Q: The target is a response regulator receiver domain protein (CheY-like) from Methanomicrobiales.

Target sequence: MSGILVVDDKPAHRDQIAEILTNAGYLVTGKASSGAEAITMFHQMEPDLVTLDLIMPDMNGMDLLRIMKGTSPMVSFLICTSICHEMIADLAKRSGADALFHKPISDSSLLAAVSKILGAPHQEKEA

Starting nanobody, numbered sequentially: DVQLVESGGGLVQPGGSLRLSCAASESLSSILKVAWYRQGPGEQRELVAVINRWGITDYADSVKGRFTISRDNAKNMVYLLMSNLRPEDTAVYYCNRNRHGPWGQGTQVTVSS

Predicted structure:
């Protein structure tokens, strides 16, 4: 079953993203408020997709992206950021992001991106 | 859902080369990440190479410098070019957009003299 880790230091944004995803039928396995917490949860939960804000209080989100990508190359990374700058988008792409979009987040934009990464949401089936 | 079908396997001598193909049933541009996996006799399935929509790649240590993953969105194909093949590369090779399956039939690669 595909799991999603949501990383954003702003509780309202983090909870909004998580709610959009769960209402659409995706599994949110964790919500992290910092880079350190995200690294811990990433290793514990082994998500298939991470949504990631580049602005966090304890570390650069680009560095976090590189750390996570370096250890798990099949995990997909969706950048959700308030930063609207072409150089940042290009850097995210080169650092291994699979998609990027600008806040504020719309339900449809987020779900379209996640669908392109994970496919349609579907129920977990234990084999 | 997008289906991915593997082909291009065969028997090859050590040191030889082979190109595997992964055909997508829909436009490949809608698939953000594709990976090749392999499963050797009595082994667990392992990641070999991955490519995202922008062409960013990554490889298992055991194949770095020998294998090249690429994608051709116009042909809806992902390829794995395998060079300098070794007997330990013998496996069934699979392509998939995620690590959970479902898995196709795969394509057998056998490296033997």
């Amino acid at each position: 079953m595909s799991g999603i880790l949501v990383v954003d230091d702003k509780p309202a944004h983090r909870d909004q993203i998580a709610e959009i995803l769960t209402n659409a039928g995706y599994l949110v396995t964790g919500k992290a408020s910092s880079g350190a917490e995200a690294i811990t949860m990433f290793h514990q939960m082994e998500p298939d997709l991470v949504t990631l804000d580049l602005i966090m209080p304890d570390m650069n989100g680009m560095d976090l992206l590189r750390i996570m990508k370096g250890t798990s190359p099949m995990v997909s990374f969706l950048i959700c950021t308030s930063i609207c700058h072409e150089m940042i988008a290009d850097l995210a792409k080169r650092s291994g992001a699979d998609a990027l979009f600008h806040k504020p987040i719309s339900d449809s934009s987020l779900l379209a991106a996640v669908s392109k990464i994970l496919g349609a949401p579907h129920q977990e089936k234990e084999a | 859902d997008v289906q991915l079908v593997e082909s291009g396997g065969g028997l090859v001598q050590p040191g030889g080369s082979l190109r595997l193909s992964c055909a997508a049933s829909e436009s490949l541009s809608s698939i953000l990440k594709v990976a090749w996996y392999r499963q050797g006799p009595g082994e667990q399935r392992e990641l070999v190479a991955v490519i995202n929509r922008w062409g960013i790649t990554d490889y298992a240590d055991s194949v770095k410098g020998r294998f090249t993953i690429s994608r051709d969105n116009a042909k809806n194909m992902v390829y794995l070019l395998m060079s300098n093949l070794r007997p330990e590369d013998t496996a069934v090779y699979y392509c998939n957009r995620n690590r959970h399956g479902p898995w196709g039939q795969g394509t057998q690669v056998t490296v033997s003299s």

A: All structures and binding outcomes here are computed predictions, not measurements.

Q: The first step makes I31Y in the nanobody's CDR1, with W54F and I56T in CDR2. I31 grazes target K116, W54 rests on target K93 and D98, and I56 just reaches K93. What happens?

A: The design is predicted to bind far better, and all three mutations are carried forward. Y31 lies against target A99, F101, A112, A113, K116 and I117, F54 contacts K93, A97, D98 and A99, and T56 hydrogen-bonds to the K93 backbone. Nanobody E26 also gains a salt bridge to target K116. Covering a largely hydrophobic patch with tyrosine plausibly helps, though the credit cannot be divided here.

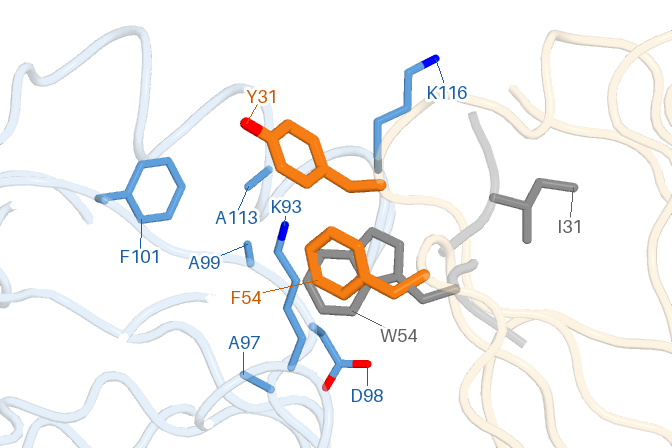
W54F and I31Y near target K93, D98, F101 and K116, with old side chains gray, new ones orange and target residues blue. These views use one predicted model apiece and draw its polar contacts as dashes; the text follows the consensus of the predictions, so the two can differ.

Q: Next is K33S in CDR1. K33 forms a salt bridge with target D98 and hydrogen-bonds to the backbone of M74 and V75, but sits near the like-charged K69. How does serine fare?

A: It ranks far lower than the best design so far, with no reliable pose, so K33 stays. Serine is short and neutral, and losing the lysine's reach and charge probably outweighs any relief from repulsion.

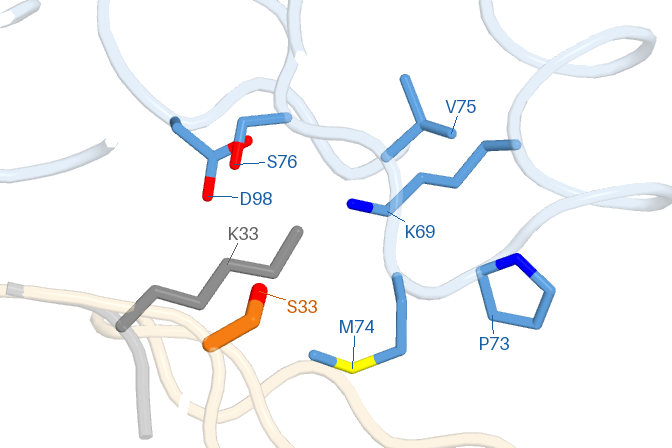
K33S beside target K69, M74, V75 and D98.

Q: What about F54D with R99H? F54 covers target K93 and A97 through A99, while R99 in CDR3 pairs with target D48 and bonds to the E46 backbone.

A: The modelled interaction gets much weaker, and both are dropped. No binding position is predicted with confidence. Aspartate would put negative charge near target D98, and a mostly neutral histidine would give up the salt bridge, so either could be responsible.

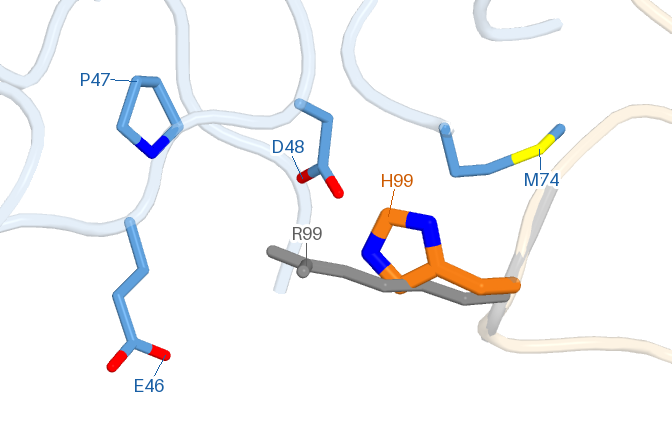
R99H near target E46, P47 and D48, with the variant laid onto the earlier pose.

Q: Now come Y31V, D58Y in CDR2 and P102N in CDR3. Y31 covers the target patch around F101 and I117, D58 leans on target P73, and P102 has no lasting contact.

A: This variant is inferior by the score and is set aside. V31 and N102 make no stable contact, Y58 still meets target P73, and nanobody E26 loses its salt bridge. Uncovering the patch is a likely cause, but the other mutations may contribute.

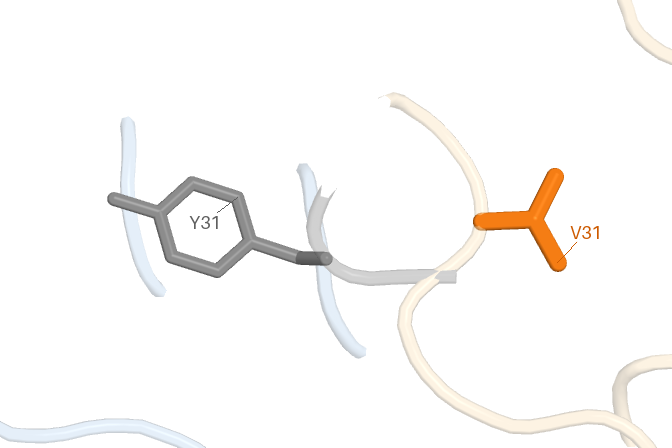
Y31V, with the old binder laid onto the new pose and no target residue close enough to draw.

Q: What does F54R do alone, replacing the ring that lies on target K93, A97, D98 and A99?

A: It is expected to be a much weaker binder, with no dependable pose, so F54 remains. Arginine could in principle pair with target D98, but it also brings positive charge toward K93. The site seems to prefer an uncharged ring against its alanines and the lysine's hydrocarbon stem.

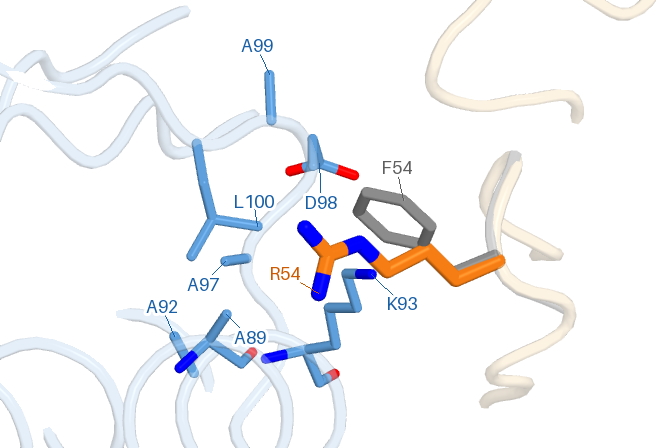
F54R among target K93, A97, D98 and A99, with the variant laid onto the earlier pose.

Q: Suppose F54R comes with N52D and D58Y, all in CDR2. N52 hydrogen-bonds to target D98 and the A97 backbone, F54 lies on the same stretch, and D58 touches target P73.

A: The combination ranks far lower and is discarded. D52 has no persistent contact, R54 only skims target K93 and A97, and Y58 stays on P73. F54R alone already costs heavily. Aspartate may add to the loss, since it lacks asparagine's hydrogen-bond donor and would repel target D98.

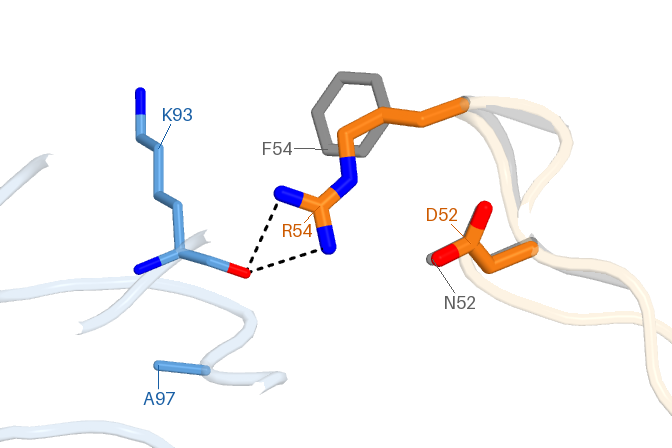
F54R and N52D near target K93 and A97, with the old binder laid onto the new pose.

Q: How about Y31F with V50L? Y31 spans the target from A99 and F101 to I117, and V50 in CDR2 rests on target M74.

A: Predicted binding is far worse, and neither is kept. F31 merely brushes target K116, L50 contacts P73 and M74, and nanobody E26 loses its salt bridge. The tyrosine hydroxyl may matter, or the larger leucine may shift the nanobody; this pair cannot tell us which.

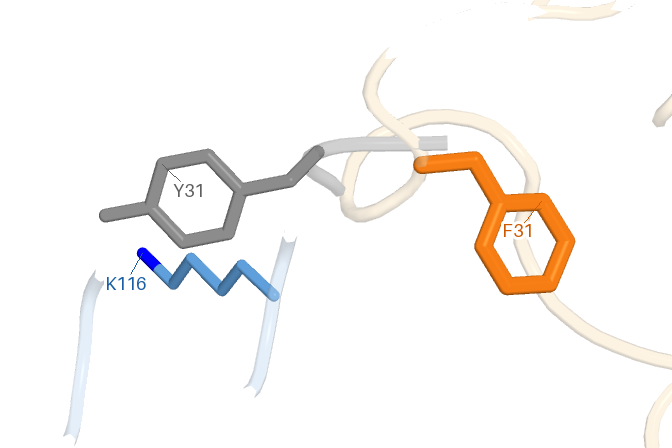
Y31F near target K116, with the old binder laid onto the new pose.

Q: The next step is R53S in CDR2, where the arginine makes only glancing contact with target D98.

A: It ranks higher and becomes the best design so far. S53 is just as marginal at target D98, and nanobody S30 no longer presses on target K116. The contacts do not explain the gain, though shedding a long, charged side chain that contributes little may help.

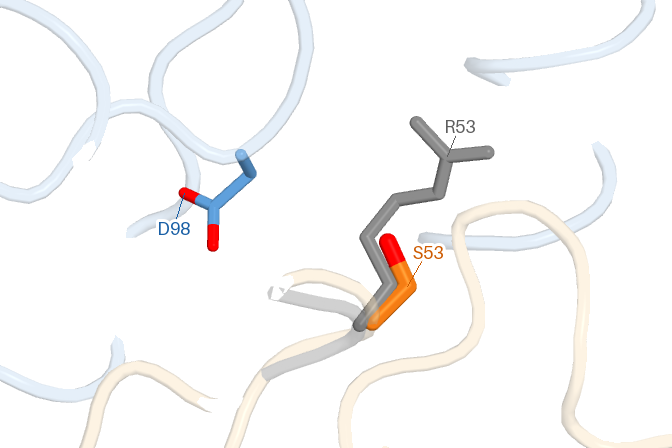
R53S beside target D98.

Q: What of S29D, S30N and A35V in CDR1? S29 has no regular contact, S30 grazes target K116, and A35 sits on target M74.

A: The ranking is about unchanged, so they are not adopted. D29, N30 and V35 have the same contacts as the residues they replace. Nanobody R99 gains contact with target M74 while K33 and V50 stop packing on it, which looks like a reshuffle without net benefit.

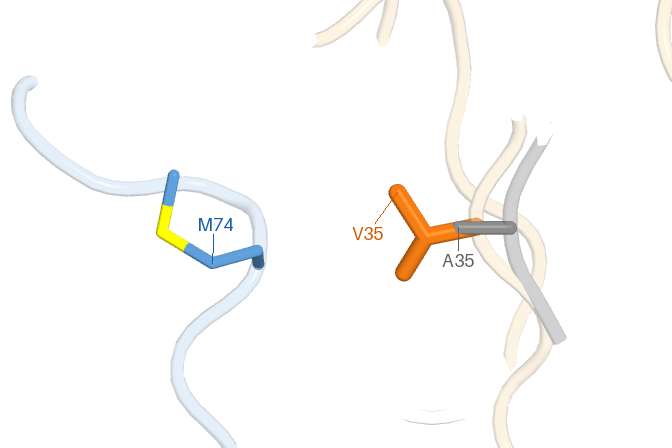
A35V beside target M74.

Q: Then come S30R, Y31R and K33G. S30 is at the edge of target K116, Y31 covers the patch around target F101, and K33 holds target D98 and the M74 and V75 backbone.

A: The result is far inferior by the score, lacks a credible pose and is dropped. Glycine removes the lysine's side-chain bonds, and the arginines bring positive charge toward target K116 and a hydrophobic surface. Any of these could hurt.

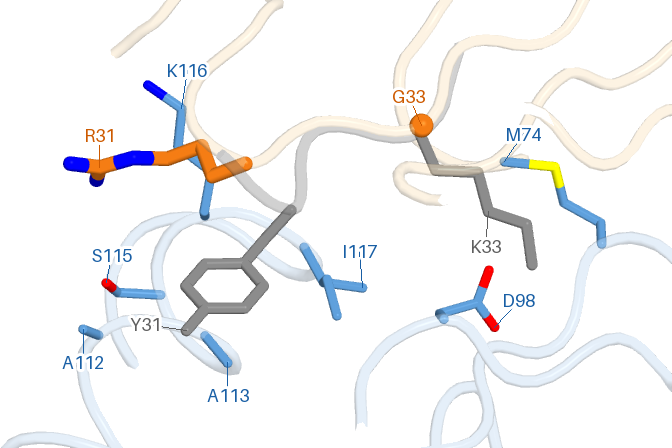
Y31R and K33G near target M74, D98, A113 and K116, with the variant laid onto the earlier pose.

Q: And the more conservative Y31F, K33R and V50L? Y31 lies on the target's F101 patch, K33 pairs with target D98, and V50 touches target M74.

A: This design is predicted to bind much worse, and its placement is uncertain, so none is retained. Arginine preserves the charge with a bulkier tip, but Y31F and V50L already fare badly without it. Its own effect remains unknown.

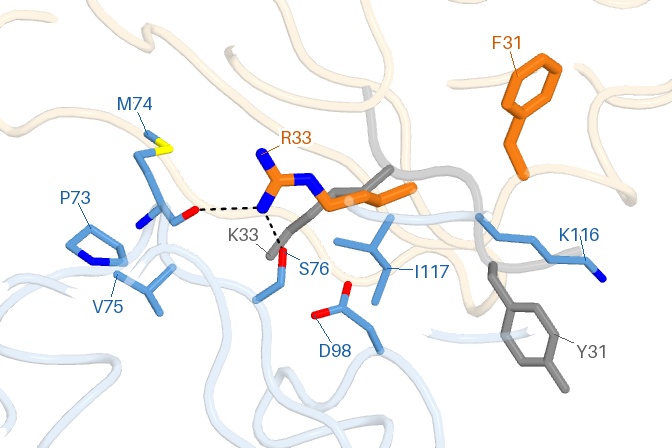
K33R and Y31F near target M74, V75, D98 and K116.

Q: Next are T57I in CDR2, and N98H and G101A in CDR3. Nanobody N98 lightly touches target M74 and L118, while T57 and G101 make no sustained contact.

A: The modelled interaction gets stronger, and all three are carried forward. H98 settles against target L118, while I57 and A101 stay off the target. Elsewhere, nanobody D1 reaches target G119 and the A120 backbone, and nanobody D58 forms a salt bridge with target K69. The histidine ring may offer the leucine a better surface, but indirect effects of the other two are possible.

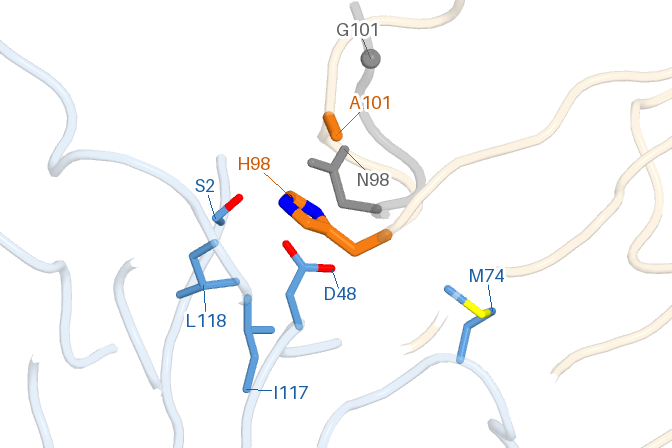
N98H and G101A near target D48, M74 and L118.

Q: What follows from S27K and A35Y in CDR1? The backbone of S27 hydrogen-bonds to target K116, and A35 contacts target M74.

A: The pair ranks much lower and is left behind. K27 has no steady partner, although Y35 touches target M74 and bonds to its backbone. Nanobody K33 loses its bond to the target P73 backbone, and Y31 leaves target I117. Lysine may be repelled by target K116, or the large tyrosine may displace its neighbors.

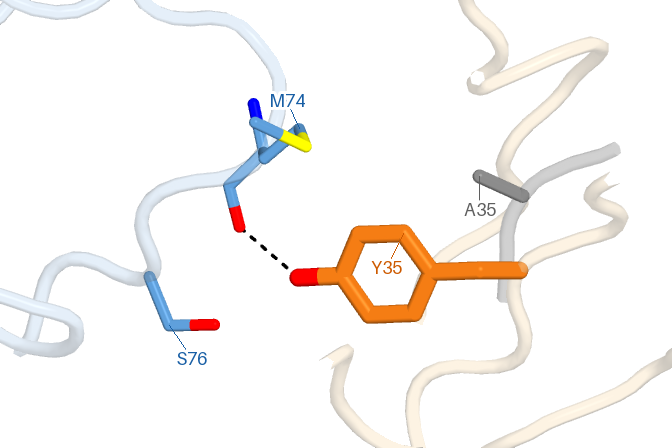
A35Y beside target M74 and S76.

Q: What about R97I in CDR3? The arginine hydrogen-bonds to the backbone of target I117 and L118.

A: A weaker binder is expected, so R97 stays. I97 hardly reaches target M74, and nanobody D1 loses its packing on target G119. Backbone carbonyls at the end of a helix suit arginine's hydrogen-bond donors, which isoleucine's side chain lacks.

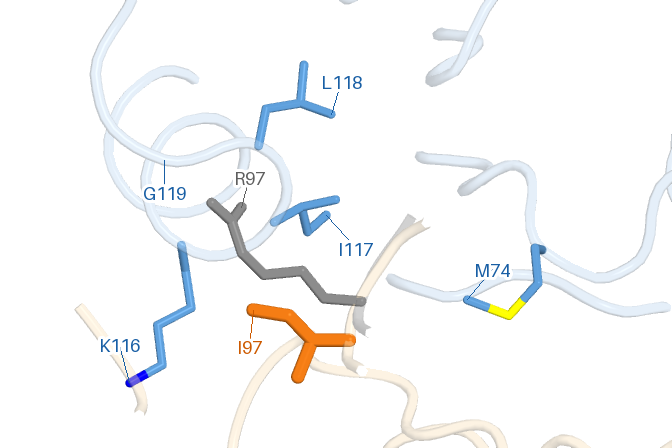
R97I near target M74, I117, L118 and G119.

Q: Now Y31T comes alone. At this point, Y31 lies on target A99, A113, K116 and I117.

A: It is predicted to bind worse, and tyrosine is retained. T31 keeps only target A113, probably because this small, polar side chain cannot span the patch.

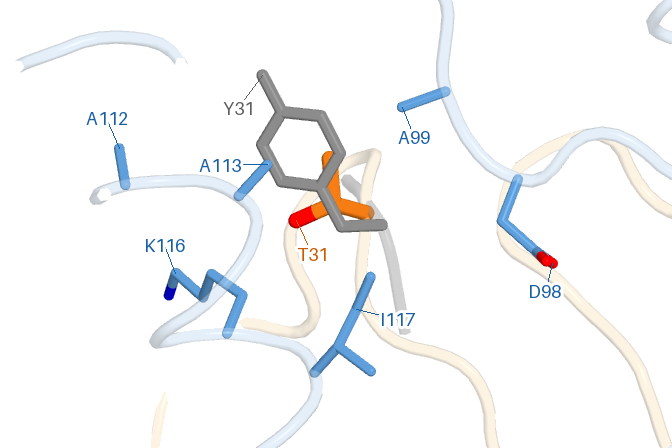
Y31T near target A99, A113, K116 and I117.

Q: And Y31V alone, putting a hydrophobic side chain in place of the ring on that same patch?

A: It ranks lower too and is not kept. V31 touches target A99, A113, K116 and I117, just as tyrosine does, so the contact partners do not explain the loss. The larger ring may bury more of the same surface.

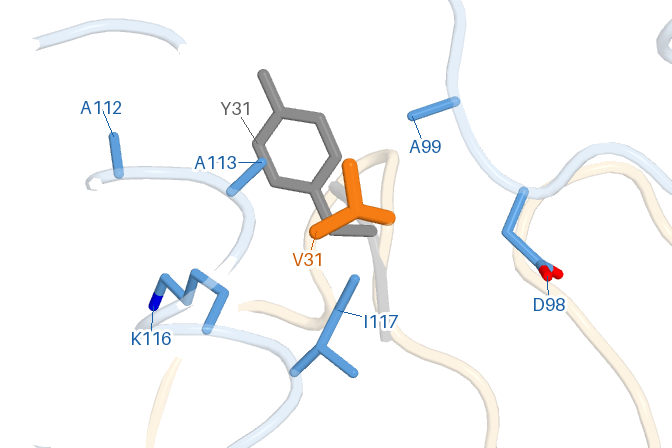
Y31V near target A99, A113, K116 and I117.

Q: S30N and A35V return, this time without S29D. S30 skims target K116, and A35 rests on target M74.

A: This design is superior by the score, and both are adopted. N30 remains peripheral, and V35 lies on target M74. Nanobody H98 gains target D48, while V50 leaves M74. Valine may fit the methionine more snugly, but it is not tested alone. The background has also changed since the earlier attempt, so the difference cannot be pinned on S29D.

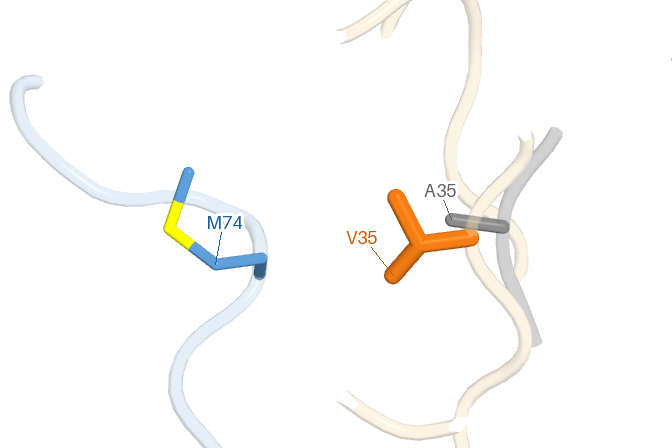
A35V against target M74.

Q: What happens with N30W, K33L and F54Q? N30 grazes target K116, K33 bonds to target D98 and the P73 and V75 backbone, and F54 covers target K93 and A97 through A99.

A: The modelled interaction becomes far weaker, with no trustworthy pose, and the mutations are rejected. Leucine cannot make the lysine's polar bonds, and glutamine removes the aromatic face. Both losses fit earlier steps, though the bulky tryptophan may also interfere.

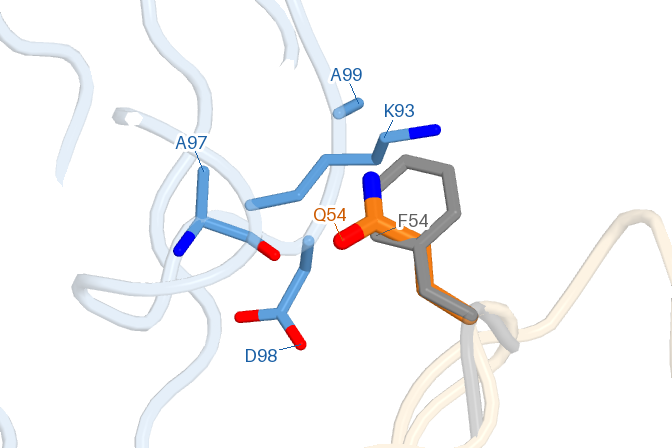
F54Q near target K93, A97, D98 and A99, with the variant laid onto the earlier pose.

Q: Which design is best overall?

A: It carries S30N, I31Y, A35V, R53S, W54F, I56T, T57I, N98H and G101A. It ranks far higher than the start, and its interface is predicted with confidence.

Final sequence: DVQLVESGGGLVQPGGSLRLSCAASESLSNYLKVVWYRQGPGEQRELVAVINSFGTIDYADSVKGRFTISRDNAKNMVYLLMSNLRPEDTAVYYCNRHRHAPWGQGTQVTVSS

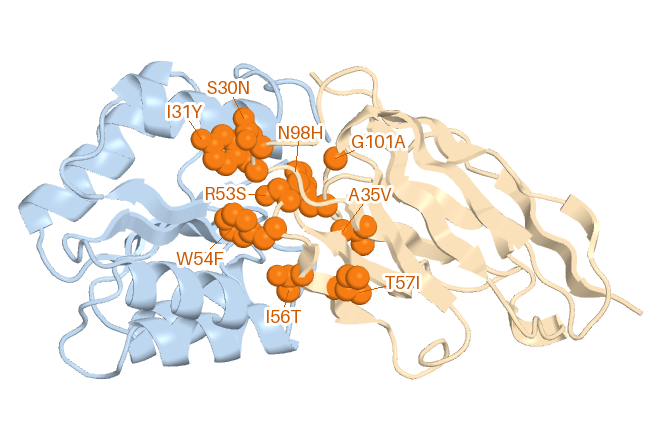
The whole final complex, with the target pale blue, the nanobody pale orange and the side chains that differ from the start as orange spheres.

Q: What does this target want from a binder?

A: The predictions favor three anchors on the nanobody, each supported by single mutations. Position 31 wants tyrosine over target A99, F101, A113, K116 and I117. Position 33 wants lysine, reaching target D98 and the backbone around M74. Position 54 wants an uncharged ring, here phenylalanine, against target K93 and A97 through A99.

Around these, the favored design places modest hydrophobic side chains, V35, L47 and V50, on target M74 and P73. Its acidic E26 and D58 pair with target K116 and K69, N52 bonds to target D98, and H98 and H100 meet target D48. Serine is preferred to arginine at 53, and arginine to isoleucine at 97, although R97 shows no steady contact in the final model.

The predictions argue against shrinking 31, removing the lysine at 33 or putting a charge at 54. Extra bulk at 35 or 50 and positive charge near target K116 also look unfavorable, but that evidence comes only from combined mutations.